The target is deoxynogalonate monooxygenase, an enzyme from actinomycetes. The site is a largely helical surface bordered by strands, and the binder is a nanobody (VHH).

Target sequence: MPTRVNDGVDADEVTFVNRFTVHGGPAEFESVFARTAAFFARQPGFVRHTLLRERDKDNSYVNIAVWTDHDAFRRALAQPGFLPHATALRALSTSEHGLFTARQTLPEGGDTTGSGHR

Starting nanobody: QLQLVETGGGLVKPGGSLRLSCVVSGFTVFPHFMAWVRQAPGKELEWVSDILQLVNITYYADSVKGRFTISTDNAKNTLYLQMSSLKPEDTAVYYCARVNADDPHSFDYWGQGTQVTVSS

Modelled complex:
């Protein structure tokens, strides 16, 4: 049996966006999230995250997390050590998410300079 | 002890549909990172689809995107691949596999495979 598959590994940074609706206490949610973020910060390929709370809703949050590449993201989320964090977050919230690549960035300085678009 | 058993393959005409099933024993499908891969005659193994169950994120190769759907039924300890709009180039042996958490280009366990043949 083959032990490895070539899937055209994407080396570009990916951004995971996760929107939470919190049903428990916001302070408890932020505490659980901080522990979750600490777990991910130890994983290879973690770049940064920001947890945002909506200005006019104390139960609405967005996490924006950047990973060096798609494989690093997949490895981190596949770790068994993520299970207790995922469970704790689900006890306090519901969420929806997406995985993105940057297309436009201002001010310029990221990967968007030098576009050959005509 | 650990076993992944694929079923649901067969002969189908272009444009047809099949649902592949992978019944797992020896470990639970949840929360593992699970995949479908395929090998056409004389070709290298090709990743088709996988699922990160803890966040319910599914991924597809460009060649199957929009036509195939991966899913799980954790109560039945089963992974599925719903295939529609099948094309001759989908002809392959399809394998169910558990993705290695430390190297997602490799797999810990494999099934025996099920043959899918798309021919007019």
């Amino acid at each position: 049996m083959p032990t490895r598959v070539n899937d055209g590994v994407d080396a570009d940074e990916v951004t995971f966006v996760n929107r939470f609706t919190v049903h428990g206490g916001p302070a408890e949610f932020e505490s659980v999230f901080a522990r979750t973020a600490a777990f991910f910060a130890r994983q290879p390929g973690f770049v940064r995250h920001t947890l945002l709370r909506e200005r006019d809703k104390d139960n609405s949050y967005v996490n924006i997390a950047v990973w060096t590449d798609h494989d690093a993201f997949r490895r981190a989320l596949a770790q068994p050590g993520f299970l207790p964090h995922a469970t704790a977050l689900r006890a306090l919230s519901t969420s929806e998410h997406g995985l993105f690549t940057a297309r436009q960035t201002l001010p310029e300085g990221g990967d968007t300079t030098g576009s050959g678009h005509r | 002890q650990l076993q992944l058993v694929e079923t649901g393959g067969g002969l189908v005409k272009p444009g047809g549909s099949l649902r592949l099933s992978c019944v797992v024993s020896g470990f639970t499908v949840f929360p593992h990172f699970m995949a479908w891969v395929r090998q056409a005659p004389g070709k290298e193994l090709e990743w088709v689809s996988d699922i990160l169950q803890l966040v319910n994120i599914t991924y597809y190769a460009d060649s199957v995107k929009g036509r195939f759907t991966i899913s799980t039924d954790n109560a039945k300890n089963t992974l599925y691949l719903q295939m529609s709009s099948l094309k001759p180039e989908d002809t392959a042996v399809y394998y169910c596999a558990r993705v290695n958490a430390d190297d997602p280009h490799s797999f810990d366990y494999w099934g025996q495979g099920t043959q899918v043949t798309v021919s007019s």

The target's helices present a polar, charged patch at His70, Asp71, Arg74 and Arg75, then continue past the loop residue Gln79 toward Arg90. Phe73, Leu77, Ala78, Phe82, Leu83 and Ala86 provide hydrophobic surface, and the strands add Phe16, His97 and Leu99. Numbering runs sequentially along each chain and follows no antibody scheme.

All structures and binding effects here are computed and would need testing by experiment. Each mutant is built on and compared with the reference, the best design so far, which at first is the starting nanobody.

## Mutant 1: positions 102 and 103

For binding to the target, leucine in place of both Asp102 and Asp103 is predicted to be harmful. In the reference's CDR3, Asp102 hydrogen-bonds to target Gln79 and Asp103 forms a salt bridge with target Arg4. Leucine side chains can do neither, which may explain the loss, although the mutant has no reliable pose to confirm it.

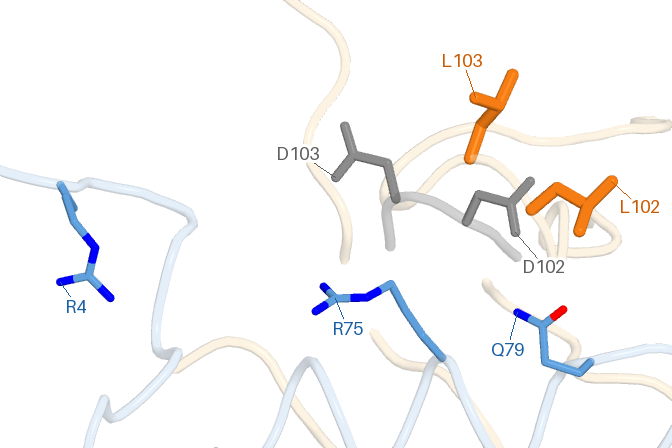
Leucine in place of Asp102 and Asp103, with old side chains in gray, new ones in orange, and target Arg4, Arg75 and Gln79 in blue. These views use one predicted model apiece and draw its polar contacts as dashes; the discussion ignores those that don't recur across predictions.

## Mutant 2: positions 56 and 105

Predicted affinity for the mutant with arginine in place of Asn56 and valine in place of His105 goes down. Asn56 only grazes target His97, whereas His105 hydrogen-bonds to target Asp7, Asp71 and the backbone of Val5. The new contacts are uncertain, but valine has no polar side chain to offer the aspartates, making it the likelier cause.

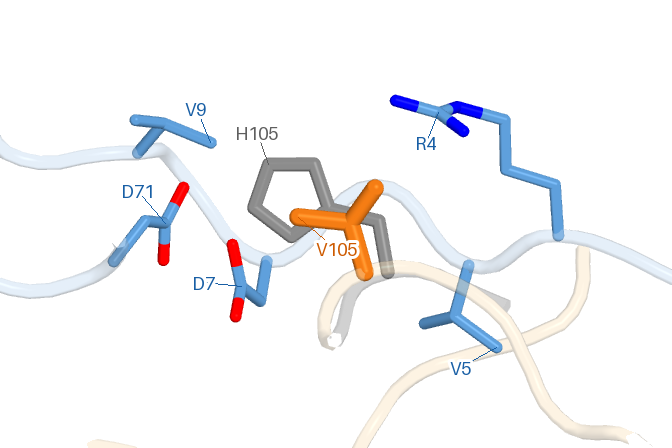
Valine in place of His105, laid onto the reference's pose near target Val5, Asp7 and Asp71.

## Mutant 3: positions 50 and 105

With phenylalanine in place of Asp50 and arginine in place of His105, modelled binding drops. Phenylalanine removes the charge that pairs CDR2 with target Arg74, and arginine may be too long to reproduce histidine's fit against target Asp71. No dependable pose emerges, and the effects cannot be separated.

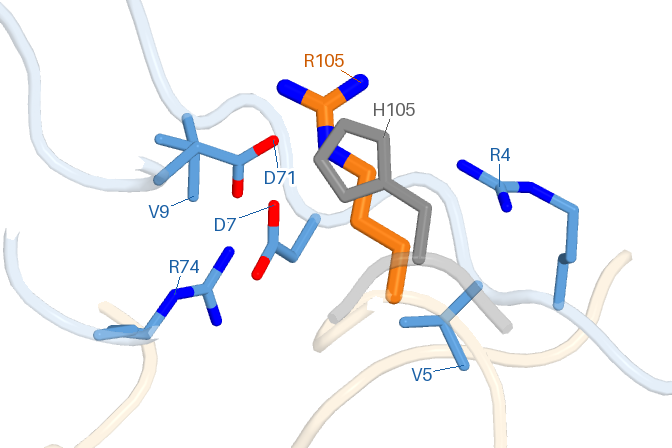
Arginine in place of His105, with target Arg4, Asp7, Asp71 and Arg74.

## Mutant 4: position 102

Glycine in place of Asp102 is predicted to roughly match the reference. The hydrogen bond to target Gln79 disappears, glycine merely brushes target Arg75, and binder Leu52 and Ala101 lose contact with target Ala78. The Asp102 side chain therefore seems dispensable, but without a gain the edit is not kept.

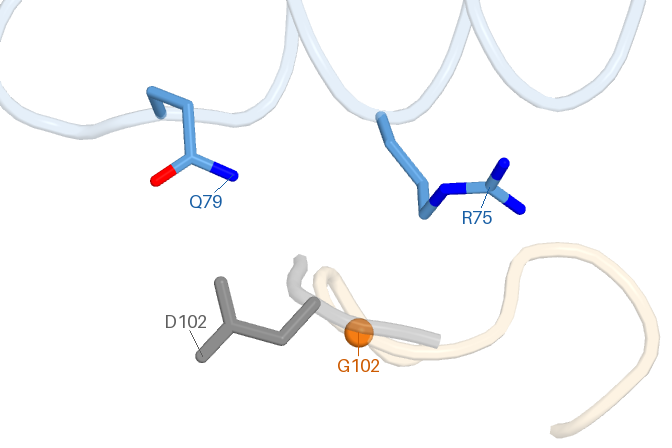
Glycine in place of Asp102, with target Arg75 and Gln79.

## Mutant 5: position 104

Tyrosine in place of Pro104 is computed to harm binding. The proline rests against target Asp71 and Arg75 while restricting the CDR3 backbone. A large aromatic side chain could crowd that helix or let the loop change shape, though the mutant cannot be placed well enough to tell.

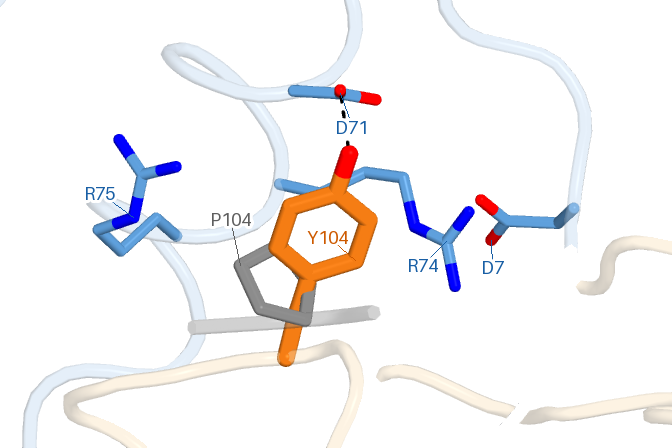
Tyrosine in place of Pro104, with target Asp71, Arg74 and Arg75.

## Mutant 6: positions 54 and 55

Predicted affinity with phenylalanine in place of Leu54 and aspartate in place of Val55 stays about the same. Phe54 keeps the contact with target Phe82 and the backbone hydrogen bond to Arg90, exchanging Leu83 for packing against Ala86, Leu89 and Arg90. Asp55 trades valine's contacts with target Leu77 and Phe82 for hydrogen bonds to Asn18 and Ser95.

Binder Phe30 gains some packing, while Leu52 and Ile57 lose some. The gains and losses appear to cancel, and neither edit is carried forward.

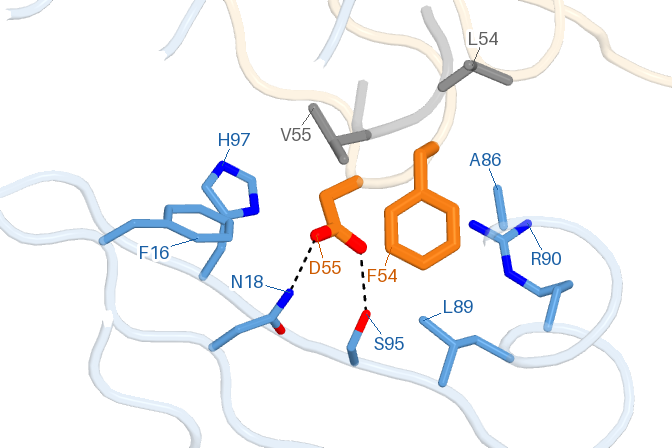
Phenylalanine in place of Leu54 and aspartate in place of Val55, with target Asn18, Ala86, Leu89, Arg90 and Ser95.

## Mutant 7: positions 54 and 105

With alanine in place of Leu54 and isoleucine in place of His105, binding drops in the model. Alanine is probably too short to cover target Phe82 and Leu83 as leucine does, and isoleucine cannot make histidine's side-chain hydrogen bonds to target Asp7 and Asp71. Either could matter, as the bound arrangement is unresolved.

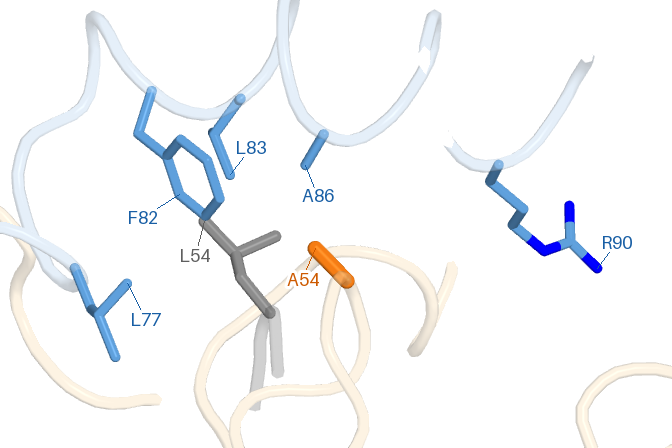
Alanine in place of Leu54, with target Phe82, Leu83, Ala86 and Arg90.

## Mutant 8: positions 50 and 52

Tyrosine in place of Asp50, together with lysine in place of Leu52, is expected to underperform the reference. Asp50 pairs with target Arg74, and Leu52 lies against target Arg74, Leu77 and Ala78. No trustworthy pose results, but removing the acid while adding a positive charge beside the arginine plausibly turns attraction into repulsion.

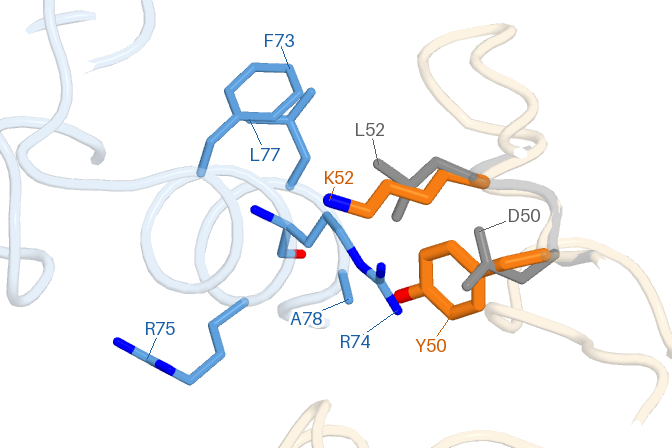
Tyrosine in place of Asp50 and lysine in place of Leu52, laid onto the reference's pose near target Arg74, Leu77 and Ala78.

## Mutant 9: positions 55 and 104

For binding, serine in place of Val55 with glutamate in place of Pro104 is predicted to be harmful. Serine offers target Leu77 and Phe82 less hydrophobic surface than valine, and glutamate brings a negative charge to where proline meets target Asp71. Since a polar residue at 55 is tolerated in mutant 6, the glutamate is more suspect, but the new contacts are unknown.

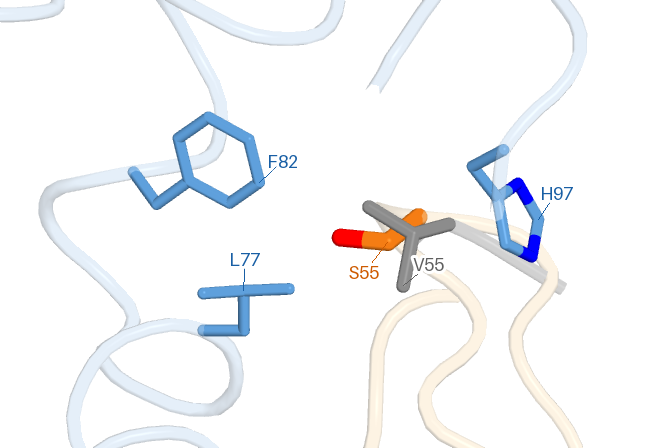
Serine in place of Val55, with target Leu77, Phe82 and His97.

## Mutant 10: positions 56 and 57

Predicted affinity with leucine in place of Asn56 and valine in place of Ile57 goes down. Asn56 has little contact to lose, but Ile57 nestles among target Phe16, Phe73 and His97. Valine, one carbon smaller, may underfill that aromatic cluster. Without a settled pose, an effect of leucine on the CDR2 loop is also possible.

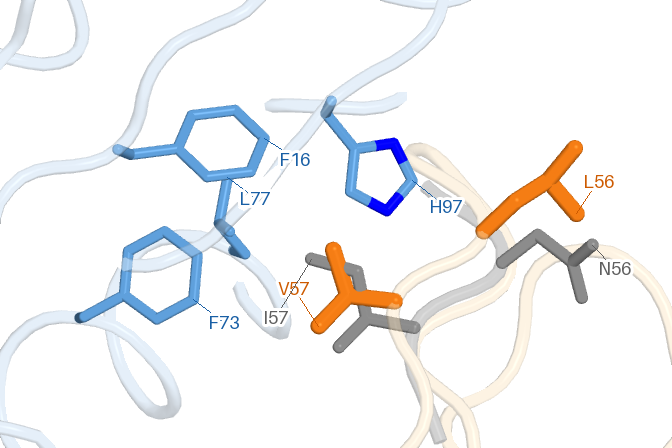
Leucine in place of Asn56 and valine in place of Ile57, with target Phe16, Phe73 and His97.

## Mutant 11: positions 33 and 101

With glycine in place of Phe33 and proline in place of Ala101, modelled binding rises. In CDR1, glycine gives up phenylalanine's packing against target Arg74 and Ala78. In CDR3, Pro101 keeps alanine's contact with target Ala78 and its backbone hydrogen bond to Gln79, while binder Pro104 now reaches target Arg74.

Proline may stiffen the loop in a useful shape, or removing the phenyl ring may let it settle, but neither edit is tested alone. Both are carried forward in the new reference.

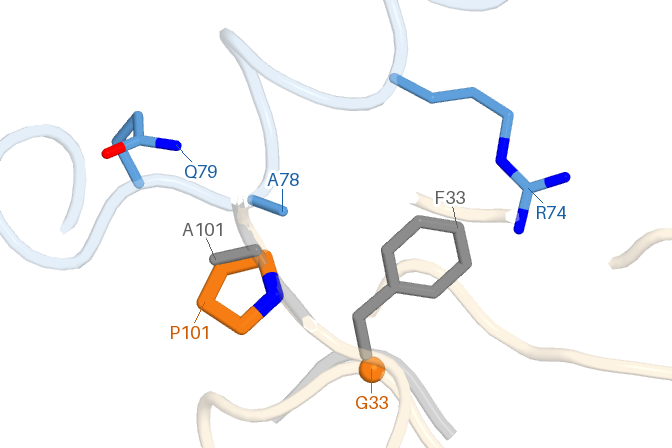
Glycine in place of Phe33 and proline in place of Ala101, with target Arg74, Ala78 and Gln79.

## Mutant 12: position 33

Tryptophan in place of Gly33 is predicted to outperform the reference by a wide margin. Where glycine makes no lasting contact, tryptophan lies against target Arg74 and hydrogen-bonds to its backbone. Binder Asn56 also gains a backbone hydrogen bond to target His97, although Leu52 loses target Ala78 and Val55 loses target Leu77.

The indole probably suits this spot because it combines a broad face for the arginine with an NH donor that the original phenylalanine lacks. This mutant becomes the reference.

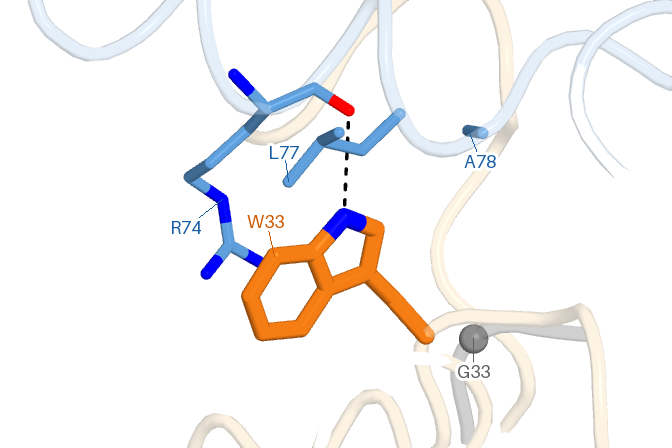
Tryptophan in place of Gly33, with target Arg74, Leu77 and Ala78.

## Mutant 13: positions 33 and 57

Leucine in place of Trp33 with phenylalanine in place of Ile57 is computed to be very harmful to binding. Leu33 touches target Arg74 and Ala78 but cannot supply tryptophan's hydrogen bond. Phe57 gains target Leu77 at the expense of Phe16. Despite some new packing elsewhere, binder Leu54 leaves target Phe82 and Tyr59 loses its hydrogen bond to target His70. The added hydrophobic contact apparently does not replace these specific interactions.

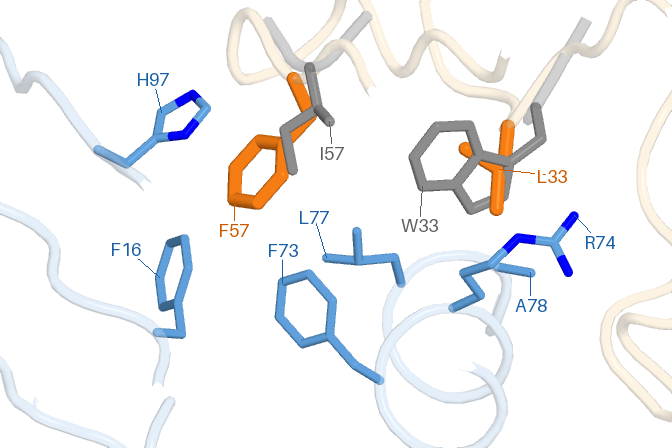
Leucine in place of Trp33 and phenylalanine in place of Ile57, with target Phe16, Phe73, Arg74 and Leu77.

## Mutant 14: position 54

Predicted affinity with isoleucine in place of Leu54 goes down sharply. Isoleucine retains target Phe82, Leu83 and the backbone hydrogen bond to Arg90, but misses Ala86, which leucine reaches in the current reference. The pose shifts, binder Trp33 loses its hydrogen bond, and Pro104 comes away from target Asp71 and Arg74. Branching closer to the backbone may reseat CDR2 enough to disturb the other loops.

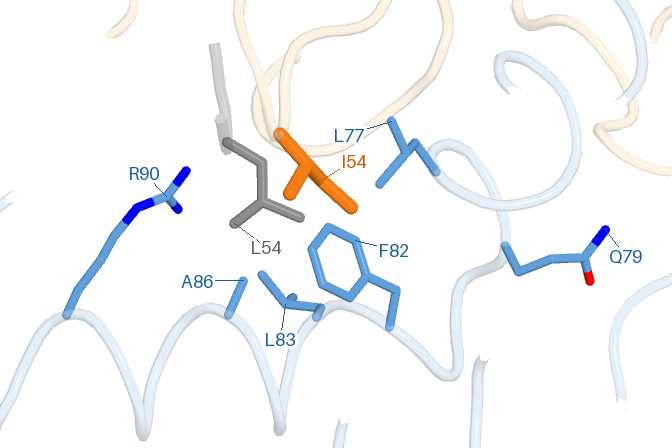
Isoleucine in place of Leu54, with target Phe82, Leu83, Ala86 and Arg90.

## Mutant 15: positions 50 and 104

With glutamine in place of Asp50 and aspartate in place of Pro104, binding drops steeply in the model. Neutral glutamine cannot preserve the salt bridge to target Arg74, and aspartate puts an acid where proline meets target Asp71 and Arg74. Lost attraction, repulsion from Asp71 and a looser loop are all plausible, but there is no credible pose to distinguish them.

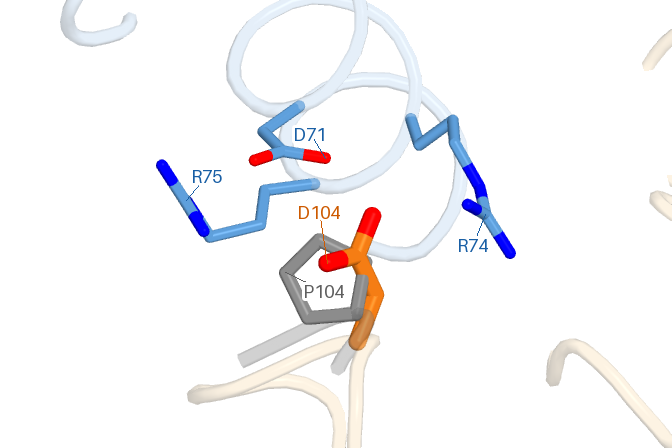
Aspartate in place of Pro104, with target Asp71, Arg74 and Arg75.

## Mutant 16: position 56

Proline in place of Asn56 is expected to fall far short of the reference. The backbone hydrogen bond to target His97 survives, so the local contact does not explain the result. Elsewhere, binder Trp33 loses its hydrogen bond, Leu54 loses target Ala86 and Val55 loses target Phe82, although Trp33 and Leu52 gain packing. Proline's constrained backbone may displace its neighbours.

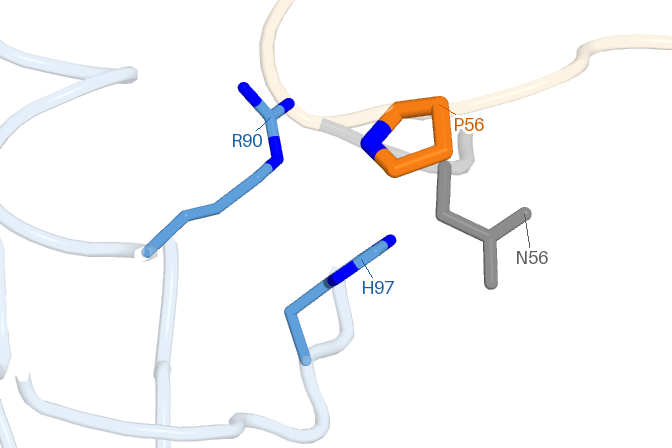
Proline in place of Asn56, with target Arg90 and His97.

## Mutant 17: positions 33 and 105

For binding, leucine in place of Trp33 with aspartate in place of His105 is predicted to be strongly harmful. Leu33 contacts target Ala78 instead of Arg74. Asp105 finds no stable partner where histidine hydrogen-bonds to target Asp71, perhaps because the acids repel. The pose also shifts, and binder Val55, Asn56 and Pro104 lose contacts, so the damage extends beyond the edited positions.

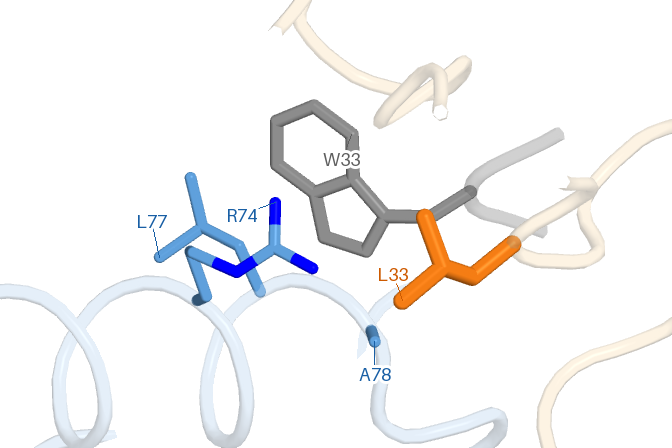
Leucine in place of Trp33, with target Arg74, Leu77 and Ala78.

## Mutant 18: positions 53 and 105

Predicted affinity with arginine in place of Gln53 and tyrosine in place of His105 goes down greatly. Gln53 only skims target Arg90, and arginine now sets a like charge close to it. Tyrosine preserves histidine's packing and hydrogen bond with target Asp71, though binder Pro104 loses target Arg74. Repulsion at 53 is the simplest explanation, but tyrosine's bulk may contribute.

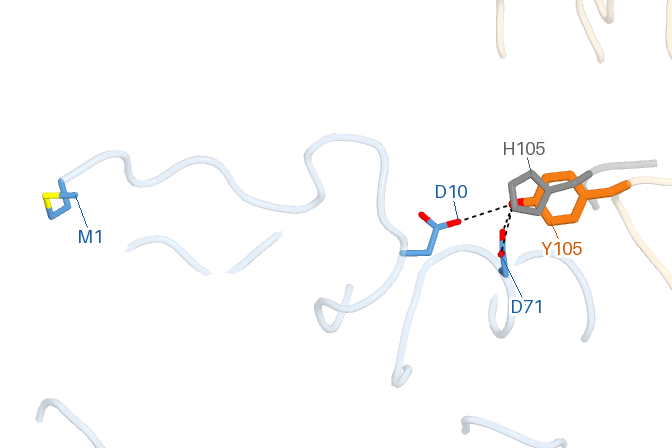
Tyrosine in place of His105, with target Met1, Asp10 and Asp71.

## Mutant 19: positions 33 and 52

With tyrosine in place of both Trp33 and Leu52, modelled binding drops heavily. In the reference, Trp33 engages target Arg74 and Leu52 rests on target Leu77. Tyrosine holds its donor in a different place from tryptophan's, and another ring at 52 could crowd the helix. The mutant's placement is too uncertain to check either idea.

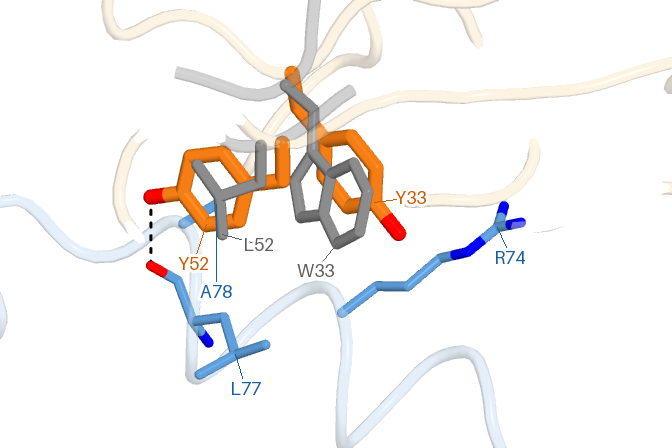
Tyrosine in place of Trp33 and Leu52, with target Arg74, Leu77 and Ala78.

## The resulting design

The best design is mutant 12, with tryptophan in place of the original Phe33 and proline in place of Ala101. It is predicted to bind far better than the starting nanobody, with moderate confidence in the modelled interface.

Final sequence: QLQLVETGGGLVKPGGSLRLSCVVSGFTVFPHWMAWVRQAPGKELEWVSDILQLVNITYYADSVKGRFTISTDNAKNTLYLQMSSLKPEDTAVYYCARVNPDDPHSFDYWGQGTQVTVSS

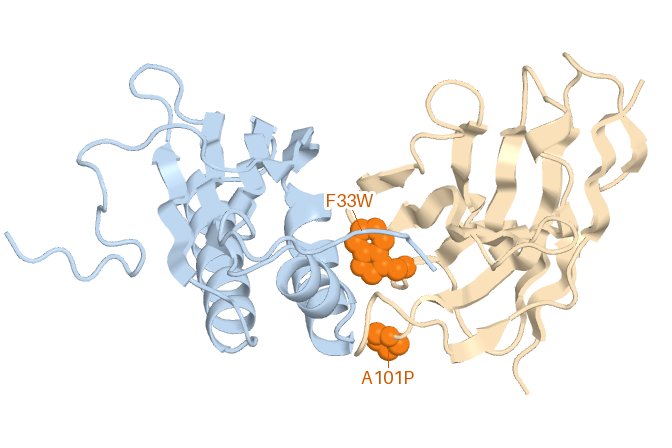
The final complex, with the target in pale blue, the binder in pale orange, and the changed side chains Trp33 and Pro101 as orange spheres.

## What the target favors

The predictions favor a binder that surrounds target Arg74, with Asp50 supplying the opposite charge, Pro104 packing alongside, and Trp33 providing both an aromatic face and a hydrogen bond to the target backbone. Tryptophan has the clearest support, since its gain over glycine comes from a single edit. The case for Asp50 rests on paired edits.

In CDR2, they favor closely fitted aliphatic side chains: Leu52 on target Leu77, Leu54 across target Phe82, Leu83 and Ala86, and Ile57 among target Phe16, Phe73 and His97. The loop should preserve its backbone hydrogen bonds to target Arg90 and His97. Phe54 with Asp55 is a comparable alternative, though tested only in the starting design. At the polar edge, binder Tyr59 and His105 hydrogen-bond to target His70 and Asp71 respectively, and the backbone of Pro101 engages target Gln79.

The predictions argue against isoleucine at binder position 54, proline at 56 and tyrosine at 104, each unfavorable alone. Paired edits also suggest avoiding positive charge at 52 or 53, near the target's arginines, and acids at 104 or 105, near its Asp71. Even a conservative edit can cost contacts in another loop, so the favored designs keep CDR2 seated while holding Trp33 against target Arg74.